# Side-chain substitutions in a nanobody against a Streptomyces peptidase inhibitor

Our target is a peptidase inhibitor from Streptomyces: MKKTRSAGTRTVRWAGAVMLSVVGLSLTAPQAQAAKSDCYAGAFCAYTQDSFAGTPGKVYENNTDLTGFNSFAHPKSIYNHGNSCDVTIYTGKGYTGSQMTIERGDAYTLGSGSTFRLNGIASNKWVNCR

We start from this nanobody, numbered sequentially along the chain: QVQLVETGGGLVQAGGSLRLSCAASGSISSIRTMGWFRQAPGKEREFVATISWSGGSTYYADSVKGRFTISRDNGKNMVYLQMHSLKPEDTAIYYCAAFETSGYYVSIKKAYWGQGTQVTVSS

Structure prediction before any mutation:
Amino acid sequence: MKKTRSAGTRTVRWAGAVMLSVVGLSLTAPQAQAAKSDCYAGAFCAYTQDSFAGTPGKVYENNTDLTGFNSFAHPKSIYNHGNSCDVTIYTGKGYTGSQMTIERGDAYTLGSGSTFRLNGIASNKWVNCR
Amino acid sequence: QVQLVETGGGLVQAGGSLRLSCAASGSISSIRTMGWFRQAPGKEREFVATISWSGGSTYYADSVKGRFTISRDNGKNMVYLQMHSLKPEDTAIYYCAAFETSGYYVSIKKAYWGQGTQVTVSS
């Protein structure tokens, strides 16, 4: 299914800074680390664990290529904490492949049969901004 | 309107077992997935398990795999959560949830929620 909204030809950047997470020293560190609150306002976030556990990958802009970032490779939970927009995610680079739009403020658990859990989120575009 | 009613919560010692039940009623023809979430004091509501209504496919949070089993009753609008090997960290209010989407993509914002049932696991 192809759903296109011409949003112009903006250059897309990776904006997620994950190095603020604690460099995990293993199993002895406190395990009650991440929550949806680690997905800062303005971000779309992907977590490799259920229930928004662990340090999320964060994006604030449109990105044509997220394949270099582990948080987006096999996410188990995702959260749109964007300020004003929905976010459309894609399994292919450059807004190609299967797509799904996550409404502003919505969060999802991705089951093991989910295309995005199996194939990853390879690009994202902020849409329906208000 | 979808109504979800949970029963079966209570106090149990660590290592013990409980079985939660959820009855769904009302405008349920559009429901495709049901499940359980939980919320401990001071924490966000977290996913526990889901079951697809038509196919029976299940999905579990890593923290409960092997200890909890979700199931449903054919011919009734009932979903169950069998909990074994309970730990103090399982202490929470357990919420039944219903979704109009398949179990692979469960939206937290669009869920129908029950009132919750308290599970307390003492050490």

Every structure and binding effect described here is predicted by computation, and none is measured at the bench.

## Round 1: K110Y

We begin with K110Y in the binder's CDR3 loop, and predicted affinity falls. Lys110 forms salt bridges with the target's Glu103 and Asp106 and a hydrogen bond to its Tyr108. The variant cannot be placed with confidence, so we have to reason from what is removed: tyrosine can hydrogen-bond, but it probably cannot replace a positive charge beside those carboxylates.

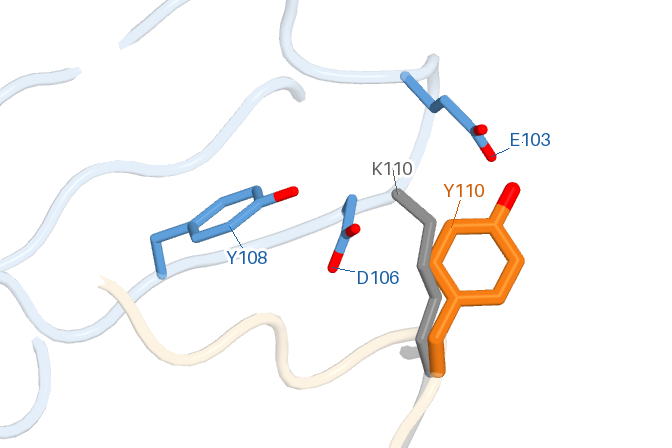
K110Y laid onto the earlier pose, with the old side chain gray, the new one orange, and target residues Glu103, Asp106 and Tyr108 blue. Here and below, any dashes link polar atoms that lie close in one sampled model; the text goes by what most predictions agree on, which may be fewer bonds.

## Round 2: Y105H and K109N

Next come Y105H and K109N, which together come out behind in the prediction. The binder's Tyr105 nestles among the target's Met100, Tyr108, Leu110, Ser114 and Phe116, a largely hydrophobic patch, while Lys109 hydrogen-bonds to the target backbone at Arg104. Histidine may cover the patch poorly and asparagine may fall short, but with paired changes and no reliable pose, we cannot single out either.

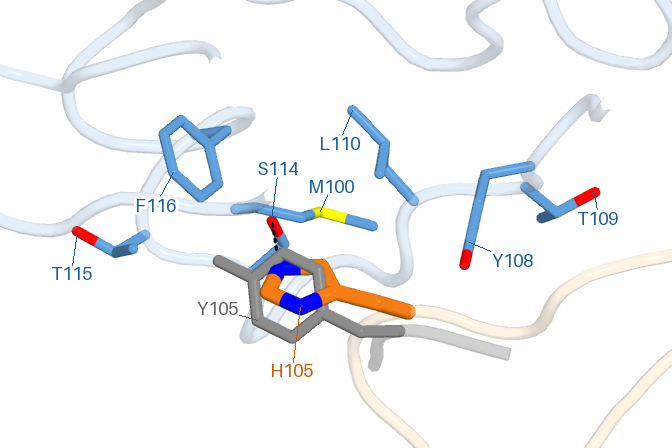
Y105H among target residues including Met100, Tyr108, Leu110 and Phe116.

## Round 3: I108S

With I108S, the nanobody is predicted to bind more weakly. Its Ile108 pairs backbone to backbone with Ala107, in a target strand, and also rests against that residue. Serine has the same backbone groups, so the likely cost is lost nonpolar contact, though the variant's placement is uncertain.

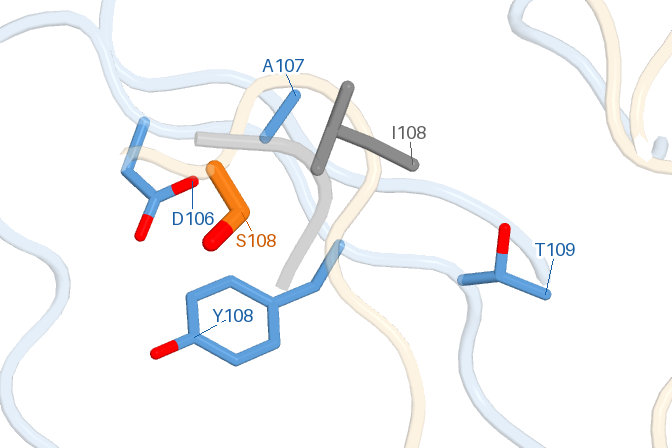
I108S overlaid on the earlier pose, beside target residues Asp106 through Thr109.

## Round 4: Y59K

Over in CDR2, Y59K is predicted to be damaging. Tyr59 only grazes the target's Gly111 and Ser112, and the variant has no dependable pose, so the contacts explain little. One possibility is that a new positive charge sits badly near the target's Lys76 and Arg117.

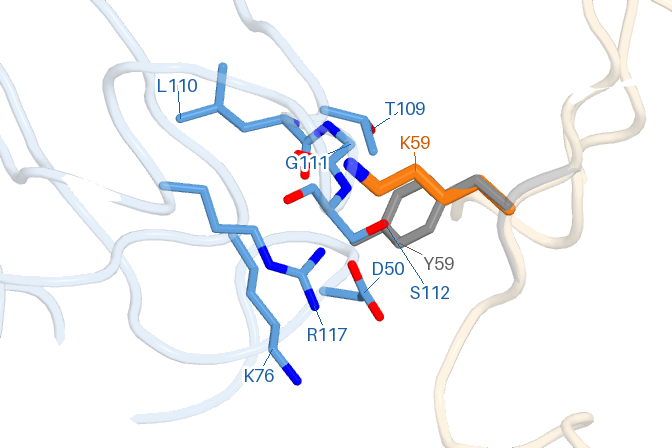
Y59K on the earlier pose, with target residues including Lys76, Gly111, Ser112 and Arg117.

## Round 5: V106D and I108W

Predicted affinity drops when we combine V106D and I108W. The binder's Val106 and Ile108 lie along the target strand, making main-chain hydrogen bonds with its Thr109 and Ala107, respectively. Aspartate could be costly to shield from water, and tryptophan could crowd the pairing. No clear arrangement emerges to help us choose between these ideas.

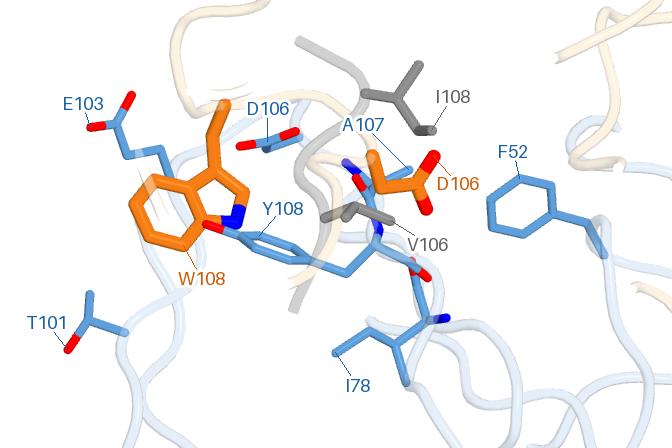
V106D and I108W superimposed on the earlier pose, with target residues including Phe52, Ile78, Ala107 and Tyr108.

## Round 6: K109H

The single substitution K109H comes out behind in the prediction. Lys109 lies against the target's Asp106, bonds to it through the binder backbone, and reaches the main chain of the target's Arg104. Histidine is shorter and mostly neutral, so it plausibly loses that reach, although we cannot say where it settles.

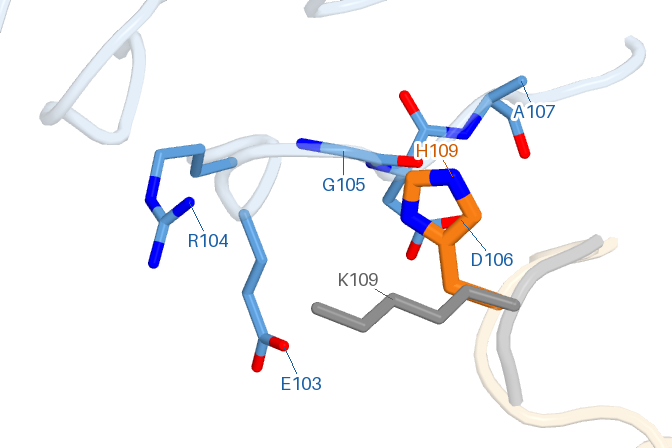
K109H set on the earlier pose, alongside target residues Glu103 through Ala107.

## Round 7: V106Q and S107F

Now take V106Q with S107F: the pair is predicted to bind more weakly. Val106 touches the target's Thr109, while little Ser107 hydrogen-bonds to the target's Asp106 and tucks against its Tyr108. Phenylalanine removes the hydroxyl, and glutamine gives up valine's strand-friendly branching. Either could matter, and the modelled complex is too uncertain to tell us.

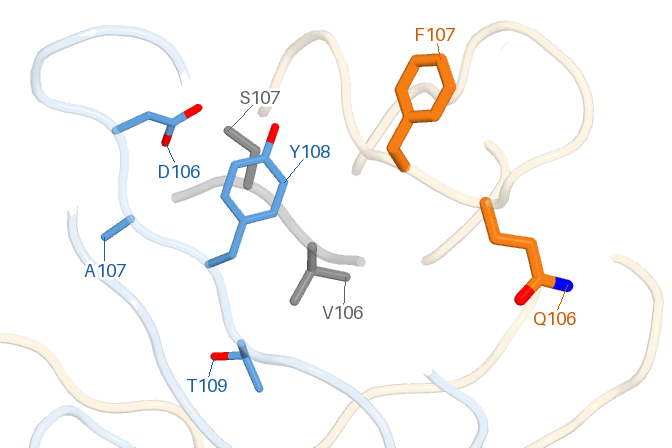
V106Q and S107F laid over the earlier pose, next to target residues Asp106 through Thr109.

## Round 8: Y104F and S107R

Y104F and S107R together are predicted to be damaging. Tyr104 pairs its backbone with the target's Gly111 and leans on Gly113 and Ser114 in the same loop. Phenylalanine could in principle do likewise, whereas arginine needs far more room than the binder's Ser107. Crowding is only a guess, since neither substitution is isolated and the new contacts are unresolved.

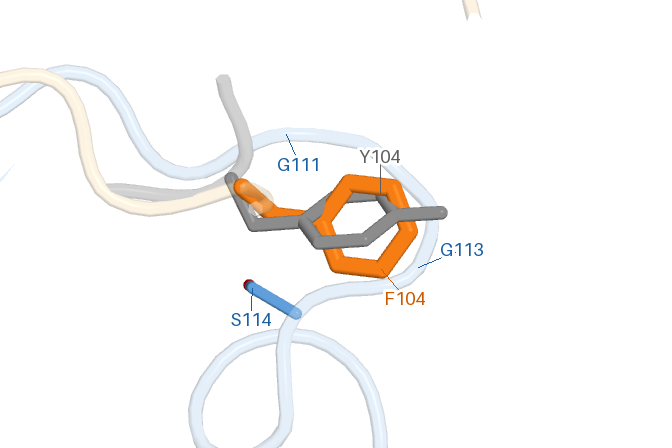
Y104F beside target residues Gly111, Gly113 and Ser114.

## Round 9: K110L

We return to the binder's Lys110 with K110L, and predicted affinity falls. The variant has no trustworthy placement, but leucine can form neither the salt bridges to the target's Glu103 and Asp106 nor the hydrogen bond to its Tyr108. Taken with K110Y, this suggests that charge matters here.

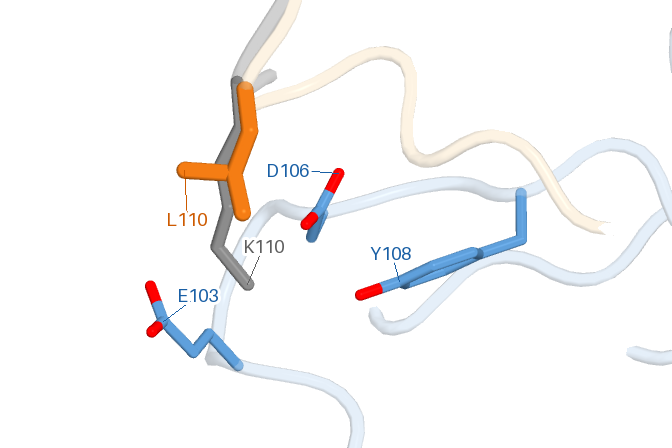
K110L mapped onto the earlier pose, with target residues Glu103, Asp106 and Tyr108.

## Round 10: K110R

What about K110R? It is predicted to be tolerated, finishing about level with the incumbent. Arginine keeps the salt bridge to the target's Glu103 but loses lysine's links to Asp106 and Tyr108. We can infer that a positive charge near this acidic patch counts for more than the exact bonds. The incumbent keeps its lysine.

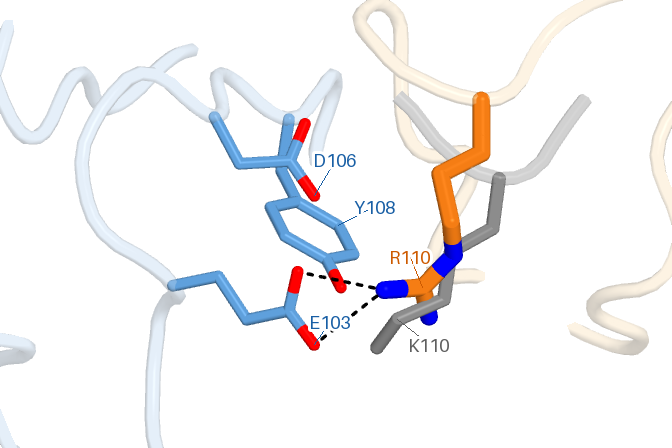
K110R with target residues Glu103, Asp106 and Tyr108.

## Round 11: Y105R and S107F

Pairing Y105R with S107F puts the design behind in the prediction. Arginine brings a charge where Tyr105's ring meets the target's Met100 and Phe116, and phenylalanine cannot reproduce Ser107's hydrogen bond to the target's Asp106. Both look like chemical mismatches, but we have no convincing pose and cannot divide the blame.

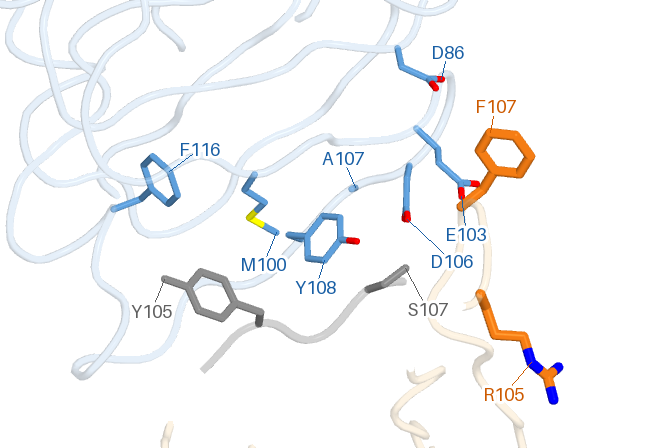
Y105R and S107F on the earlier pose, amid target residues including Met100, Asp106, Tyr108 and Phe116.

## Round 12: V106P

V106P lowers predicted affinity. Recall that Val106 pairs with the target's Thr109 through the main chain. Proline lacks an amide hydrogen and restricts the backbone, so it probably disturbs this strand-like pairing, though the resulting geometry remains unclear.

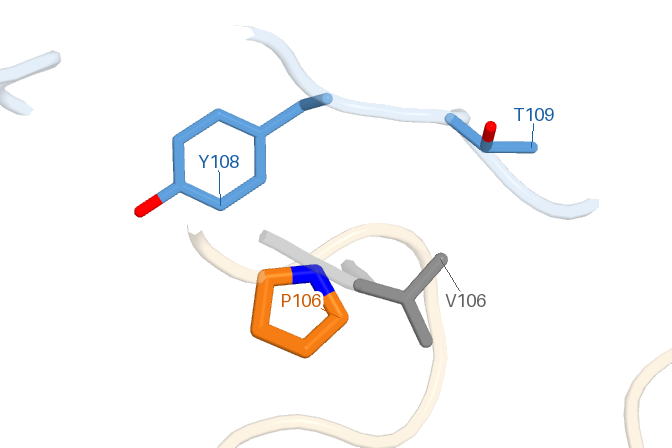
V106P overlaid on the earlier pose, by target residues Tyr108 and Thr109.

## Round 13: S107N

Changing the binder's Ser107 alone, with S107N, is predicted to be damaging. Serine fits against the target's Tyr108 while bonding to its Asp106. Asparagine is also polar, but longer, and the variant cannot be positioned reliably. Size and hydroxyl geometry therefore seem important. Our incumbent is still the starting design.

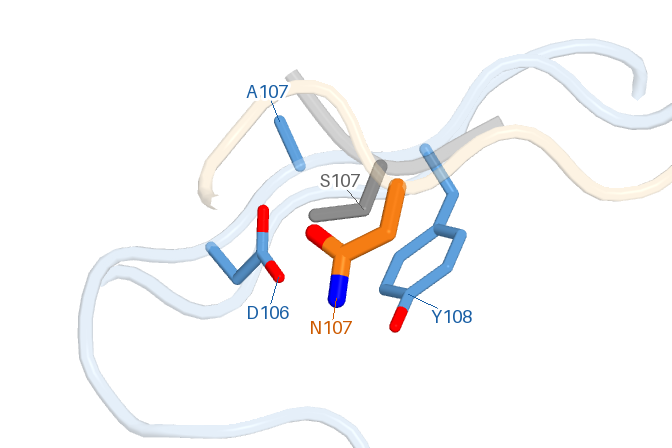
S107N placed on the earlier pose, near target residues Asp106, Ala107 and Tyr108.

## Round 14: Y59F

With Y59F, the nanobody is predicted to bind more tightly. Where tyrosine only brushes the target's Gly111 and Ser112, phenylalanine settles against Gly111. Removing the hydroxyl may let the ring lie more comfortably on the backbone that glycine leaves exposed. Phe59 is carried forward in the new incumbent.

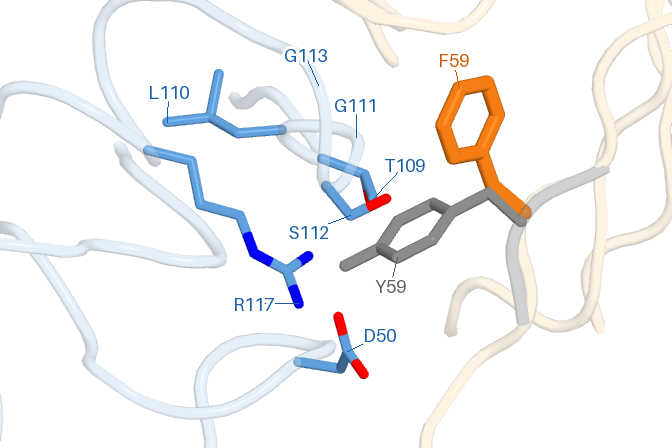
Y59F with target residues including Asp50, Gly111, Ser112 and Arg117.

## Round 15: F59Y and Y104H

F59Y restores the tyrosine, Y104H accompanies it, and the pair comes out ahead in the prediction. His104 preserves Tyr104's backbone bond to the target's Gly111 and its contact with Gly113 and Ser114. It also presses against Gly111 and hydrogen-bonds to the Gly113 backbone. Next door, the binder's Tyr105 gains a hydrogen bond to the target's Ser114.

Tyr59 touches Gly111, as Phe59 does, but now also lies against the target's Arg117 and hydrogen-bonds to its Asp50, Arg117 and Leu110 backbone. Notice that this design differs from the start only by Y104H, so histidine earns the credit for the predicted gain over that design. Its smaller, polar ring may suit the glycine-rich target loop. This variant becomes the incumbent.

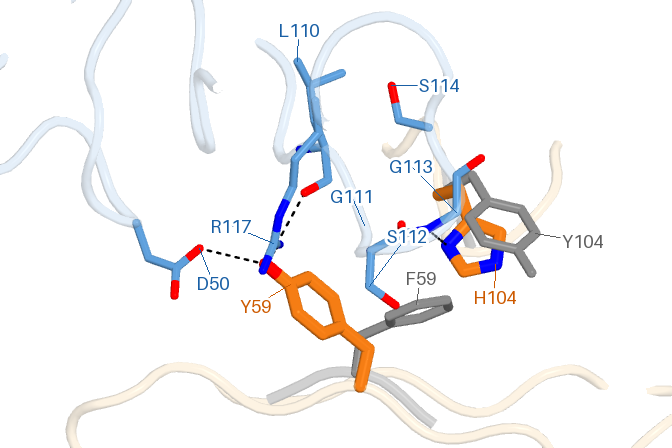
F59Y and Y104H with target residues Asp50, Leu110 through Ser114, and Arg117.

## Round 16: K109R

On making K109R, we see predicted affinity fall sharply. In this incumbent, Lys109 forms a salt bridge with the target's Glu103 on top of its contacts with Arg104 and Asp106. Arginine retains the charge, yet yields no credible bound arrangement. Perhaps its broad guanidinium group cannot fit where lysine's compact tip does. Compare binder position 110, where the same exchange is tolerated.

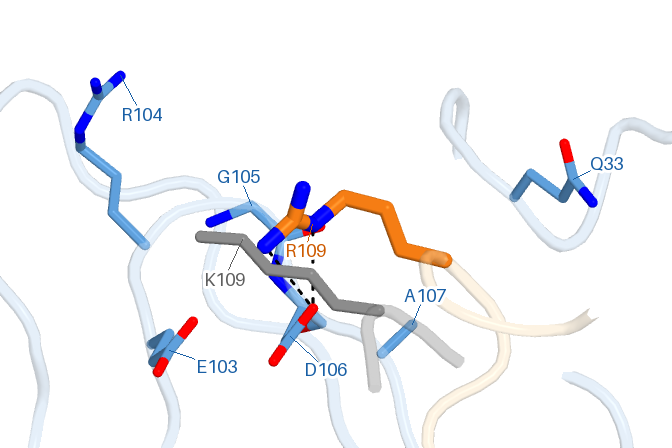
K109R beside target residues Gln33 and Glu103 through Ala107.

## Round 17: Y59Q

Y59Q is predicted to be advantageous. Glutamine gives up tyrosine's contacts with the target's Asp50, Leu110, Gly111 and Arg117, and instead hydrogen-bonds to the side chain and backbone of its Ser112. A flexible amide may match this loop well, though the contacts alone do not explain why the trade pays. Since phenylalanine also helps in an earlier background, the site seems to allow different neutral solutions. Gln59 joins His104 in the incumbent.

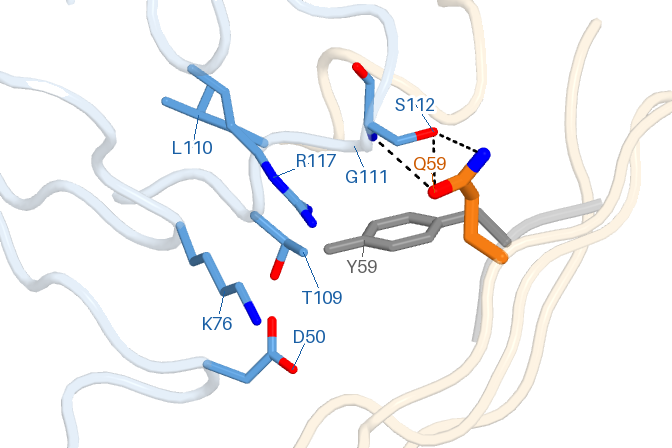
Y59Q among target residues including Asp50, Gly111, Ser112 and Arg117.

## Round 18: K109W

The K109W variant is predicted to bind far more weakly. Tryptophan cannot make lysine's salt bridge to the target's Glu103, and its rigid bulk probably fits poorly beside the target's Arg104 and Asp106. Its own contacts cannot be assigned with confidence, and the incumbent stands.

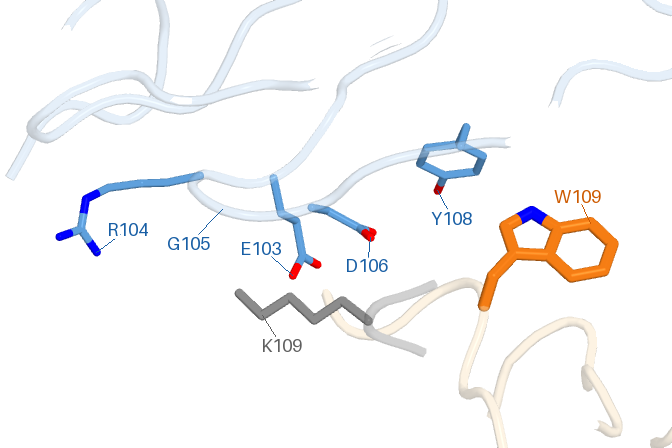
K109W superimposed on the earlier pose, with target residues Glu103 through Asp106, and Tyr108.

## The final design: Y59Q and Y104H

Our best design carries Y59Q and Y104H. It comes out far ahead of the start in the prediction, with moderate confidence in its modelled interface.

Here is its sequence: QVQLVETGGGLVQAGGSLRLSCAASGSISSIRTMGWFRQAPGKEREFVATISWSGGSTQYADSVKGRFTISRDNGKNMVYLQMHSLKPEDTAIYYCAAFETSGHYVSIKKAYWGQGTQVTVSS

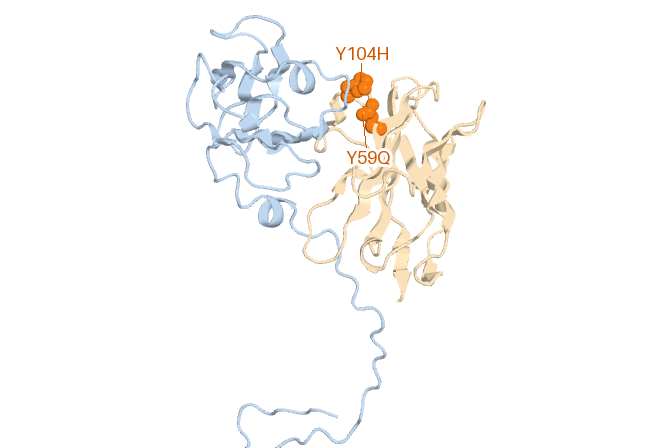
The whole final complex, with the target pale blue, the binder pale orange, and the Y59Q and Y104H side chains as orange spheres.

## What this target wants from a binder

The predictions favor a CDR3 that runs along the target's strand, with the binder's Val106 and Ile108 pairing with the target's Thr109 and Ala107. They favor keeping those binder residues branched and nonpolar, with a small serine between them and Tyr105 over the hydrophobic patch, although positions changed only in pairs, such as 105, are less firmly established. At the target's Glu103 and Asp106, they call for positive charge: lysine at binder position 109, and lysine or arginine at 110. Framework contacts, including Phe47 against the target's Thr109 and Asp62 with its Lys76, persist but go untested.

The predicted gains lie at the target loop from Gly111 to Ser114. There the preference is for histidine at binder position 104 and a neutral residue at 59, with glutamine giving the best design.

The predictions argue against lysine at binder position 59, proline at 106, enlarging Ser107, trimming Ile108 to serine, removing the charge at 110, and replacing Lys109, even with arginine.